# Mutating a minibinder against a DUF4251 domain-containing protein

The starting design is a helical minibinder of 83 residues, modelled with its fourth helix lying across a DUF4251 domain-containing protein from Sphingobacteriaceae.

Target sequence: MKKLTSIWLLAMLCIIGKTTFAQSGNAETDAIIKQMRNQNSKGTIHFEAMGASITDNATVIKGPKGIYDLGSSFLTDHGDGAQVHLFLAKIQTGTQLLLQNKDASTIAMINGTVYQVTGTANLKVSGKNVSGTFTGVLYAVAKNKSKAATVPSGKISGNFNNLNLSL

Starting binder: MSFEEAKRRIRRFVRRFRGRREAYEELVEEALREGEESGSDEEEIFDRTDEFFFDLIRSPLDSRATFFIFDLYRFFFFLRNSR

Structure prediction before any mutation:
Amino acid sequence: MKKLTSIWLLAMLCIIGKTTFAQSGNAETDAIIKQMRNQNSKGTIHFEAMGASITDNATVIKGPKGIYDLGSSFLTDHGDGAQVHLFLAKIQTGTQLLLQNKDASTIAMINGTVYQVTGTANLKVSGKNVSGTFTGVLYAVAKNKSKAATVPSGKISGNFNNLNLSL
Amino acid sequence: MSFEEAKRRIRRFVRRFRGRREAYEELVEEALREGEESGSDEEEIFDRTDEFFFDLIRSPLDSRATFFIFDLYRFFFFLRNSR
């Protein structure tokens, strides 16, 4: 199957060391990156987990299969930085589960460790403006394992404000 | 934006990374090929390519590669929805 072949290519990335983003002389690409970062000029996310307290630019976008990705903005520092991606079934005022299914797995990276996150988000939506809070339980994903641990590592909580829903 | 233009732009984006550039380029080329082989028109080709990236994100792989793949996906999604 072509998807199985693609999984093997992605598995080869499992030994990737630190990846850094370098500036180039390509003005067109630089303009696109700048435009993507400007989408986030108002949107923020704050979260606390595993002894870390992080505030960052944030976005919400509609992805494939109607699943929304709400979280850390484009080109957030990789490696030792922290990121969160809340997968949500809908952008609607009210409480909903952070998705953990075959189509989406809500995740966070904190101090270089990836966690699957189970929990809920409470959204407040006014037009395209999205704000809210979330809480969850962190289950560590070991570097060479396919599944997260069954024993929780800790909890995560946070809030997000002034996200602009991009369609 | 046409799929051909989107391909050109994501290839340029990937070339800006240092380190494991070849592996990232191979991943992008596989995603683009999968989209073109799976879709019957340009809209469907975009849909299949987006789904390929999204499927990779949910794969149980090295956490650092996963977050890089998020940026690839977001870049491609932006290109698709730009006017």
């Amino acid at each position: 199957m072509k998807k199985l072949t693609s999984i093997w290519l992605l598995a080869m990335l499992c030994i990737i060391g630190k990846t850094t983003f370098a500036q180039s002389g390509n003005a067109e690409t630089d303009a696109i990156i700048k435009q993507m970062r400007n989408q986030n000029s108002k949107g923020t996310i704050h979260f606390e987990a595993m002894g870390a307290s992080i505030t960052d630019n944030a976005t919400v976008i509609k992805g494939p299969k109607g699943i929304y990705d709400l979280g850390s903005s484009f080109l957030t520092d990789h490696g030792d930085g922290a990121q969160v991606h809340l997968f949500l079934a809908k952008i609607q005022t009210g409480t909903q589960l952070l998705l953990q299914n075959k189509d989406a797995s809500t995740i966070a990276m904190i101090n270089g460790t990836v966690y699957q996150v189970t929990g809920t988000a409470n959204l407040k939506v006014s037009g395209k403006n999205v704000s809210g809070t979330f809480t969850g339980v962190l289950y560590a994903v070991a570097k060479n394992k396919s599944k997260a641990a069954t024993v929780p590592s800790g909890k995560i909580s946070g809030n997000f404000n002034n996200l602009n829903l991009s369609l | 934006m046409s799929f051909e233009e989107a391909k050109r732009r994501i290839r340029r984006f990937v070339r800006r990374f240092r380190g494991r550039r070849e592996a990232y380029e191979e991943l992008v080329e596989e995603a683009l090929r999968e989209g073109e082989e799976s879709g019957s028109d340009e809209e469907e080709i975009f849909d299949r390519t987006d789904e390929f990236f999204f499927d990779l994100i949910r794969s149980p792989l090295d956490s650092r590669a996963t977050f890089f793949i998020f940026d690839l996906y977001r870049f491609f999604f932006f290109l698709r929805n730009s006017r």

On helix 4, binder F67 and F70 rest on the target's strands, R74 pairs with target D69, and F75 and F78 meet a target helix around I32 and M36. Binder helix 1 reaches that same helix, helix 2 lies along the target's N-terminal stretch, and helix 3 sets F54 beside target P64. All structures and binding outcomes here come from computation, not measurement. Each variant adds one mutation to the baseline, the best design so far.

## T66L

Which binds more strongly, the T66L variant or the starting design? The variant is predicted to be stronger. On binder helix 4, T66 only grazes target I107, whereas leucine settles against target M109 and V114. A longer, nonpolar side chain probably suits this hydrophobic patch better.

The binder also shifts: its D50, I57 and Y73 gain contacts with target P64, F87 and I61, respectively, while some contacts with the target's N-terminal stretch disappear. T66L joins the baseline.

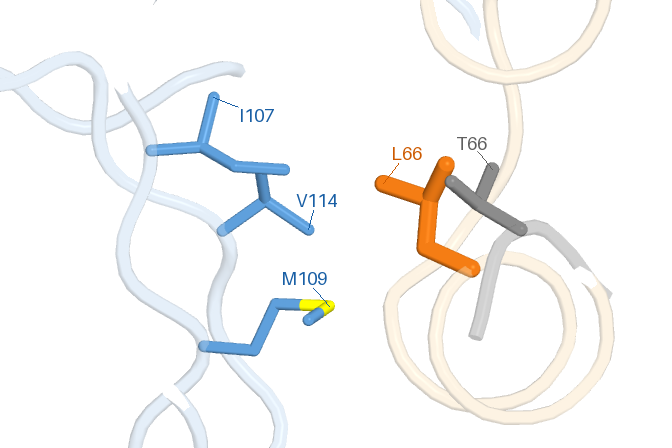
T66L beside target I107, M109 and V114, with the old side chain gray, the new one orange and target residues blue. Only one of the repeated predictions is pictured each time, with dashes for its possible hydrogen bonds; only those that persist from model to model count as bonds in the text.

## F54L

Is F54L harmful or helpful to the complex? It is predicted to be very harmful. In the baseline, this helix 3 ring nestles among target P64, I67 and F87. With leucine, the binder cannot be placed reliably. Both side chains are hydrophobic, so the site seems to need the ring's size or flat shape as well. F54 stays.

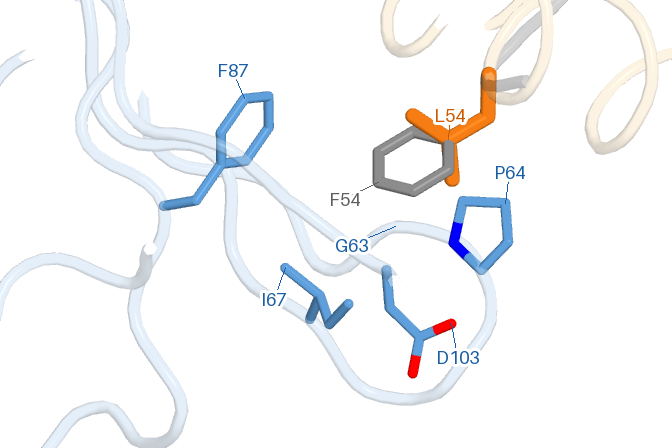
F54L overlaid on the earlier pose, with target P64, I67 and F87.

## R21I

Does R21I improve or worsen binding? It greatly worsens predicted binding. R21, on binder helix 2, only brushes target T19 and F21, and the variant has no dependable docking arrangement. Such faint contacts do not explain so large a loss. The baseline keeps R21.

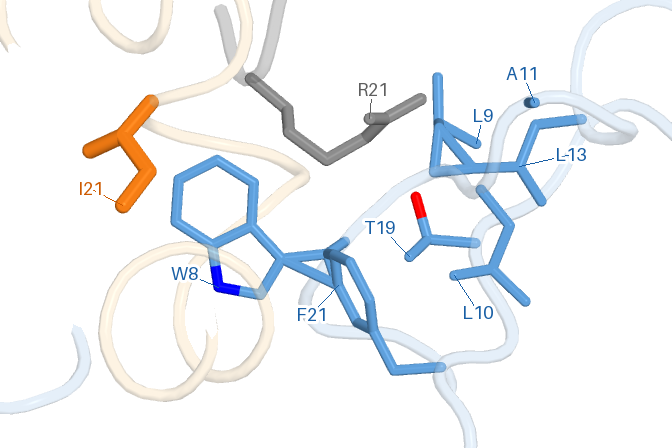
R21I overlaid on the earlier pose, with target L13, T19 and F21.

## Y73V

How does Y73V rank against the baseline? The baseline is expected to bind far more strongly and is retained. Y73 extends from binder helix 4 to target I61 and P64, while the valine variant's placement is uncertain. Valine is probably too short to span that surface, and its branching near the backbone is less favorable in a helix.

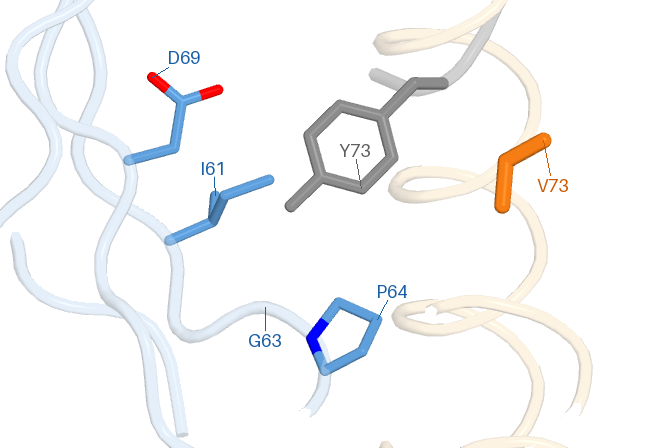
Y73V overlaid on the earlier pose, with target I61, G63 and P64.

## R74A

Does R74A harm or help the complex? It does severe harm in the prediction. From binder helix 4, R74 forms a salt bridge with target D69, hydrogen-bonds to target T59 and the S72 backbone, and leans on target F74. Alanine's methyl group offers neither charge nor hydrogen bonds, which likely explains why no convincing complex emerges. R74 is kept.

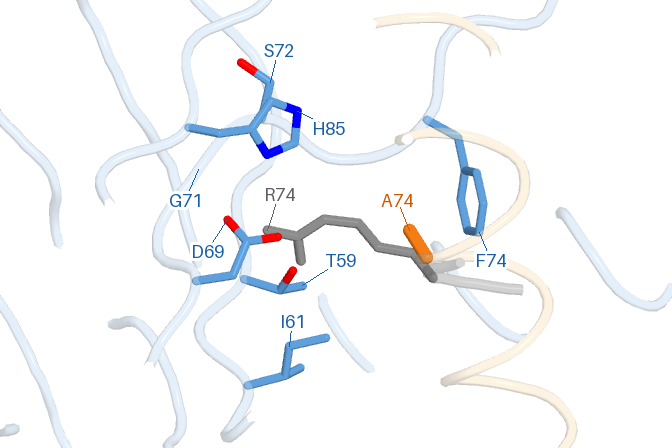
R74A overlaid on the earlier pose, with target T59, D69, S72 and F74.

## D50Y

Can you tell whether D50Y improves or worsens binding? Computed binding becomes much worse. D50, on binder helix 3, touches target P64, and the tyrosine variant has no well-defined position on the target. Aromatic rings often stack well against proline, but here the added bulk or lost charge may outweigh that benefit. The mutation is dropped.

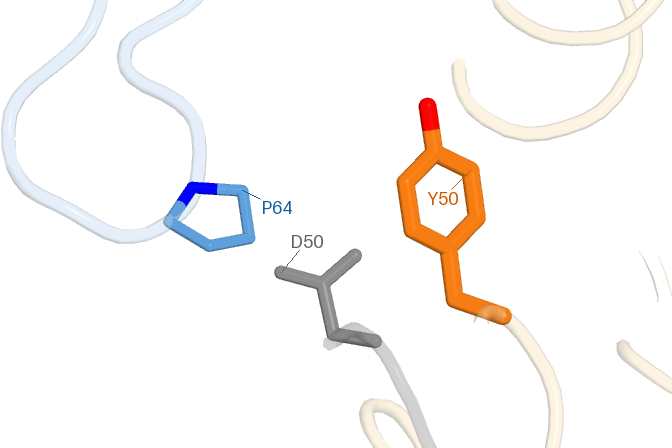
D50Y overlaid on the earlier pose, with target P64.

## F17L

Which is the stronger binder, F17L or the baseline? The prediction favors the baseline, so F17 stays. This residue sits in the loop after binder helix 1. It touches target T19 and F21 in the starting design but has no consistent partner in the current baseline. Leucine nevertheless leaves the docking uncertain, a result that direct contacts do not account for.

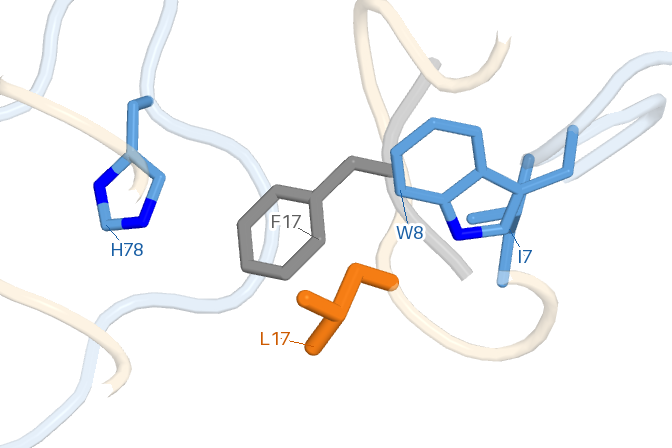
F17L overlaid on the earlier pose, with target I7, W8 and H78.

## F78Y

Is F78Y helpful or harmful? The modelled effect is strongly harmful. F78, on binder helix 4, lies against I32, Q35, M36 and Q39 of the target helix. Tyrosine adds just a hydroxyl, yet the variant has no trustworthy fit. That group may crowd the site or be buried without a hydrogen-bond partner. F78 remains.

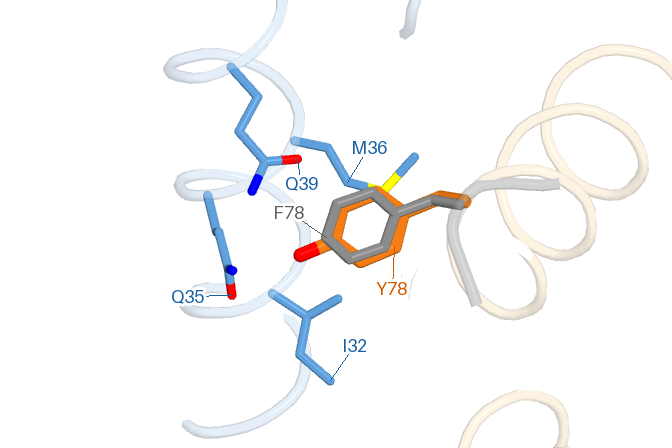
F78Y overlaid on the earlier pose, with target I32, Q35, M36 and Q39.

## R16A

Does binding get better or worse with R16A? It is predicted to get worse. R16, on binder helix 1, makes a salt bridge with target D30 and lies along target T29 and I33. Alanine instead touches target F21 in a shifted pose, where binder R74 gains a hydrogen bond to target H85 and binder Y73 leaves target I61. Losing arginine's reach and charge is the likely cost, and the baseline is unchanged.

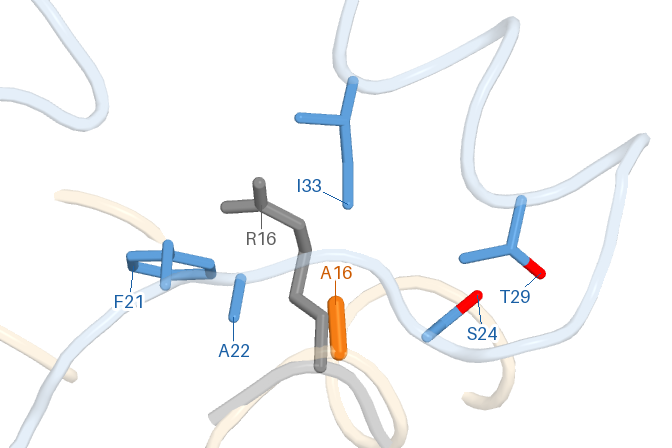
R16A with target F21, T29 and I33, the old binder overlaid on the new pose.

## R9L

Rank R9L against the baseline: which binds more strongly? The variant appears stronger in the prediction. In the baseline, R9 on binder helix 1 contacts target I32 without the salt bridge to target E28 seen in the starting design. Leucine rests against both residues, suggesting that a compact hydrophobic group fills this spot better than a flexible, charged one.

As the pose adjusts, binder R74 trades its hydrogen bond with target T59 for one with the target's S73 backbone, and binder D50 leaves target P64. R9L is carried forward alongside T66L.

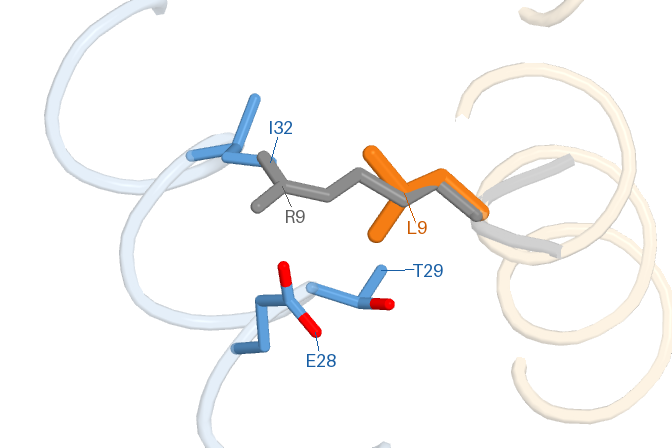
R9L with target E28, T29 and I32, the old binder overlaid on the new pose.

## R16V

Is R16V harmful or helpful to the complex? It is computed to be very harmful. Binder R16 pairs with target D30 and touches target I33, whereas the valine variant cannot be positioned with confidence. As with alanine, the missing charge and length probably matter, and valine's poorer fit to a helix may add to the penalty. R16 stays.

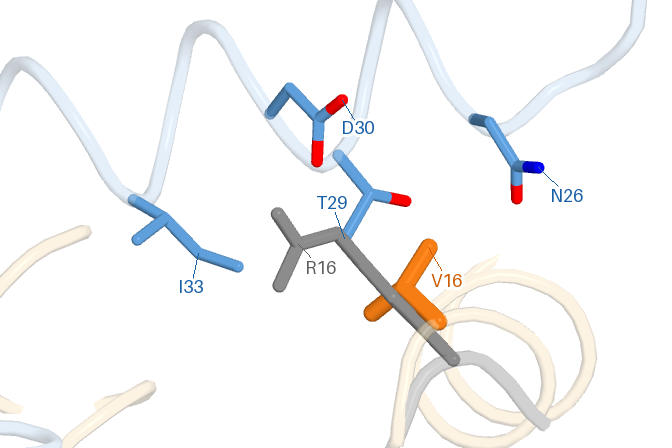
R16V overlaid on the earlier pose, with target T29, D30 and I33.

## R12H

Will R12H improve or worsen binding? It is expected to worsen it and is not adopted. At this position on binder helix 1, both arginine and histidine touch target G25, although the pose moves. The contacts offer no clear explanation. Possibly the shorter, mostly neutral histidine is a poorer match for the nearby acidic target residue E28.

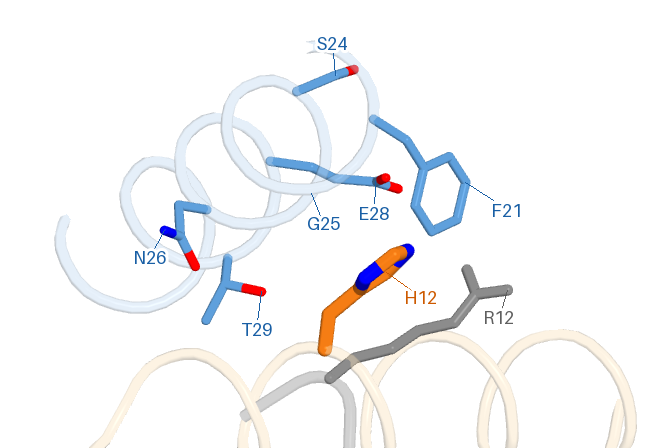
R12H with target G25, N26, E28 and T29.

## R58N

Which holds the target more tightly, R58N or the baseline? The variant does, according to the prediction. R58, on binder helix 3, contacts target V141 and S146 and shares a backbone hydrogen bond with target N144. Asparagine engages a different loop, hydrogen-bonding to the backbone of target D103 and S105 and resting against A104. Its short amide seems well matched to that exposed backbone.

Elsewhere, binder E51 meets target P64, and binder R74 regains its hydrogen bond to target T59 while releasing the target's S73 backbone. R58N enters the baseline.

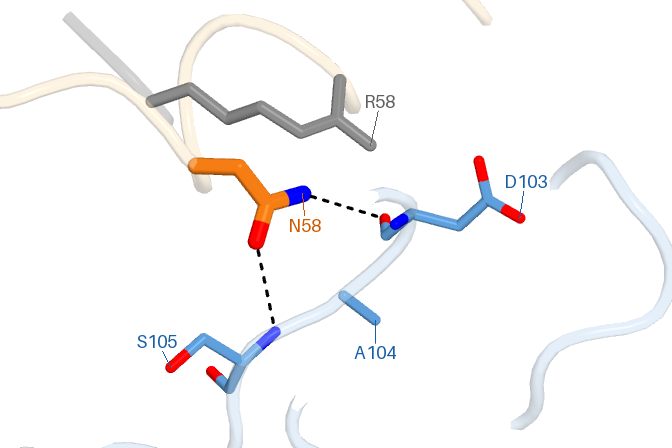
R58N with target D103, A104 and S105, the old binder overlaid on the new pose.

## S63I

Does S63I help or harm the complex? The predicted effect is harmful. S63, at the start of binder helix 4, sits against target G112. Isoleucine also reaches target T113 and V114, but the binder shifts and its F67 loses contact with target A82. The larger side chain may gain local contact at the expense of the helix's overall seating. S63 is retained.

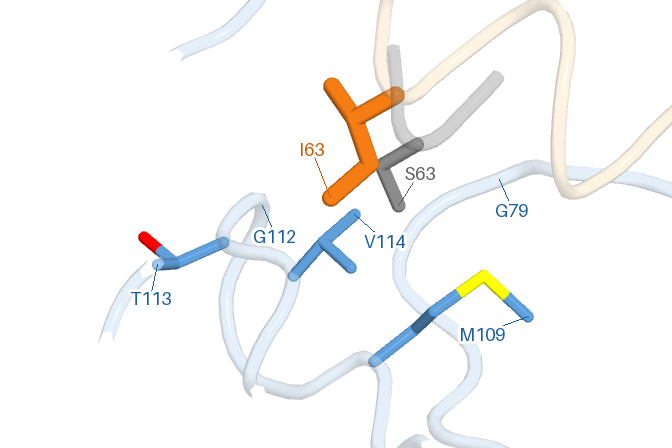
S63I with target G112, T113 and V114.

## E51P

Can you tell whether E51P strengthens or weakens binding? It sharply weakens modelled binding and is discarded. E51, on binder helix 3, touches target P64, while proline finds no lasting partner. In the altered pose, binder F54 loses target P64 and I67. Binder F67 gains target H78, and binder E5 escapes the like charge of target E28, but these changes evidently do not compensate. Proline lacks a backbone NH and may distort the helix that positions F54.

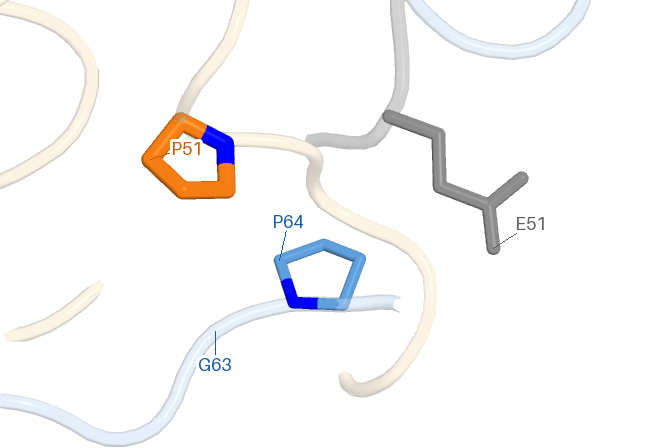
E51P with target G63 and P64, the old binder overlaid on the new pose.

## L79Y

How does L79Y compare with the baseline? The baseline is predicted to bind much more strongly, so L79 stays. This leucine on binder helix 4 rests against target I32, whereas tyrosine keeps no stable contact with the target. The larger ring probably fits poorly where an aliphatic side chain sits comfortably.

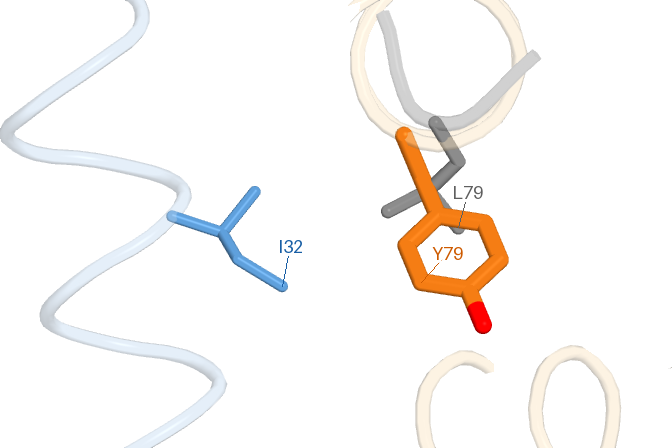
L79Y with target I32.

## R9L, R58N and T66L together

The best design carries R9L, R58N and T66L. Its predicted binding is far better than the starting design's, and its interface is modelled with confidence.

Final binder: MSFEEAKRLIRRFVRRFRGRREAYEELVEEALREGEESGSDEEEIFDRTDEFFFDLINSPLDSRALFFIFDLYRFFFFLRNSR

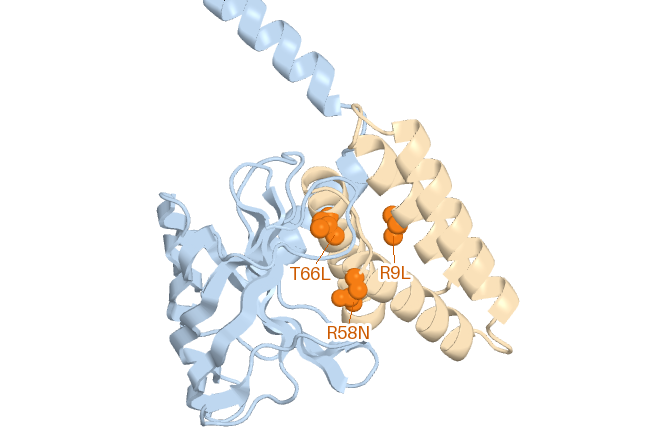
The whole final complex, with the target pale blue, the binder pale orange and binder L9, N58 and L66 as orange spheres.

## What this target wants from a binder

The predictions favor a broad hydrophobic face on binder helix 4. Leucine at 66 covers target M109 and V114, beside the rings of binder F67 and F70, which are not varied here. Binder Y73 spans target I61 and P64, while binder F78 and L79 meet the target helix around I32. Within this face, position 74 favors a long, positive side chain that reaches target D69.

On binder helix 1, the preferred residues are leucine at 9, against target I32, and arginines at 12 and 16, which pair with target E28 and D30 in the final complex. On helix 3, they are phenylalanine at 54, for the target's P64, I67 and F87 patch, and asparagine at 58, for the backbone of target D103 and S105.

The predictions argue against shrinking binder F54 or Y73, replacing the arginines at 12, 16 or 74, adding bulk at 63, putting tyrosine at 50, 78 or 79, or placing proline at 51. They also favor keeping binder F17 and R21, so a residue with little target contact is not necessarily free to change.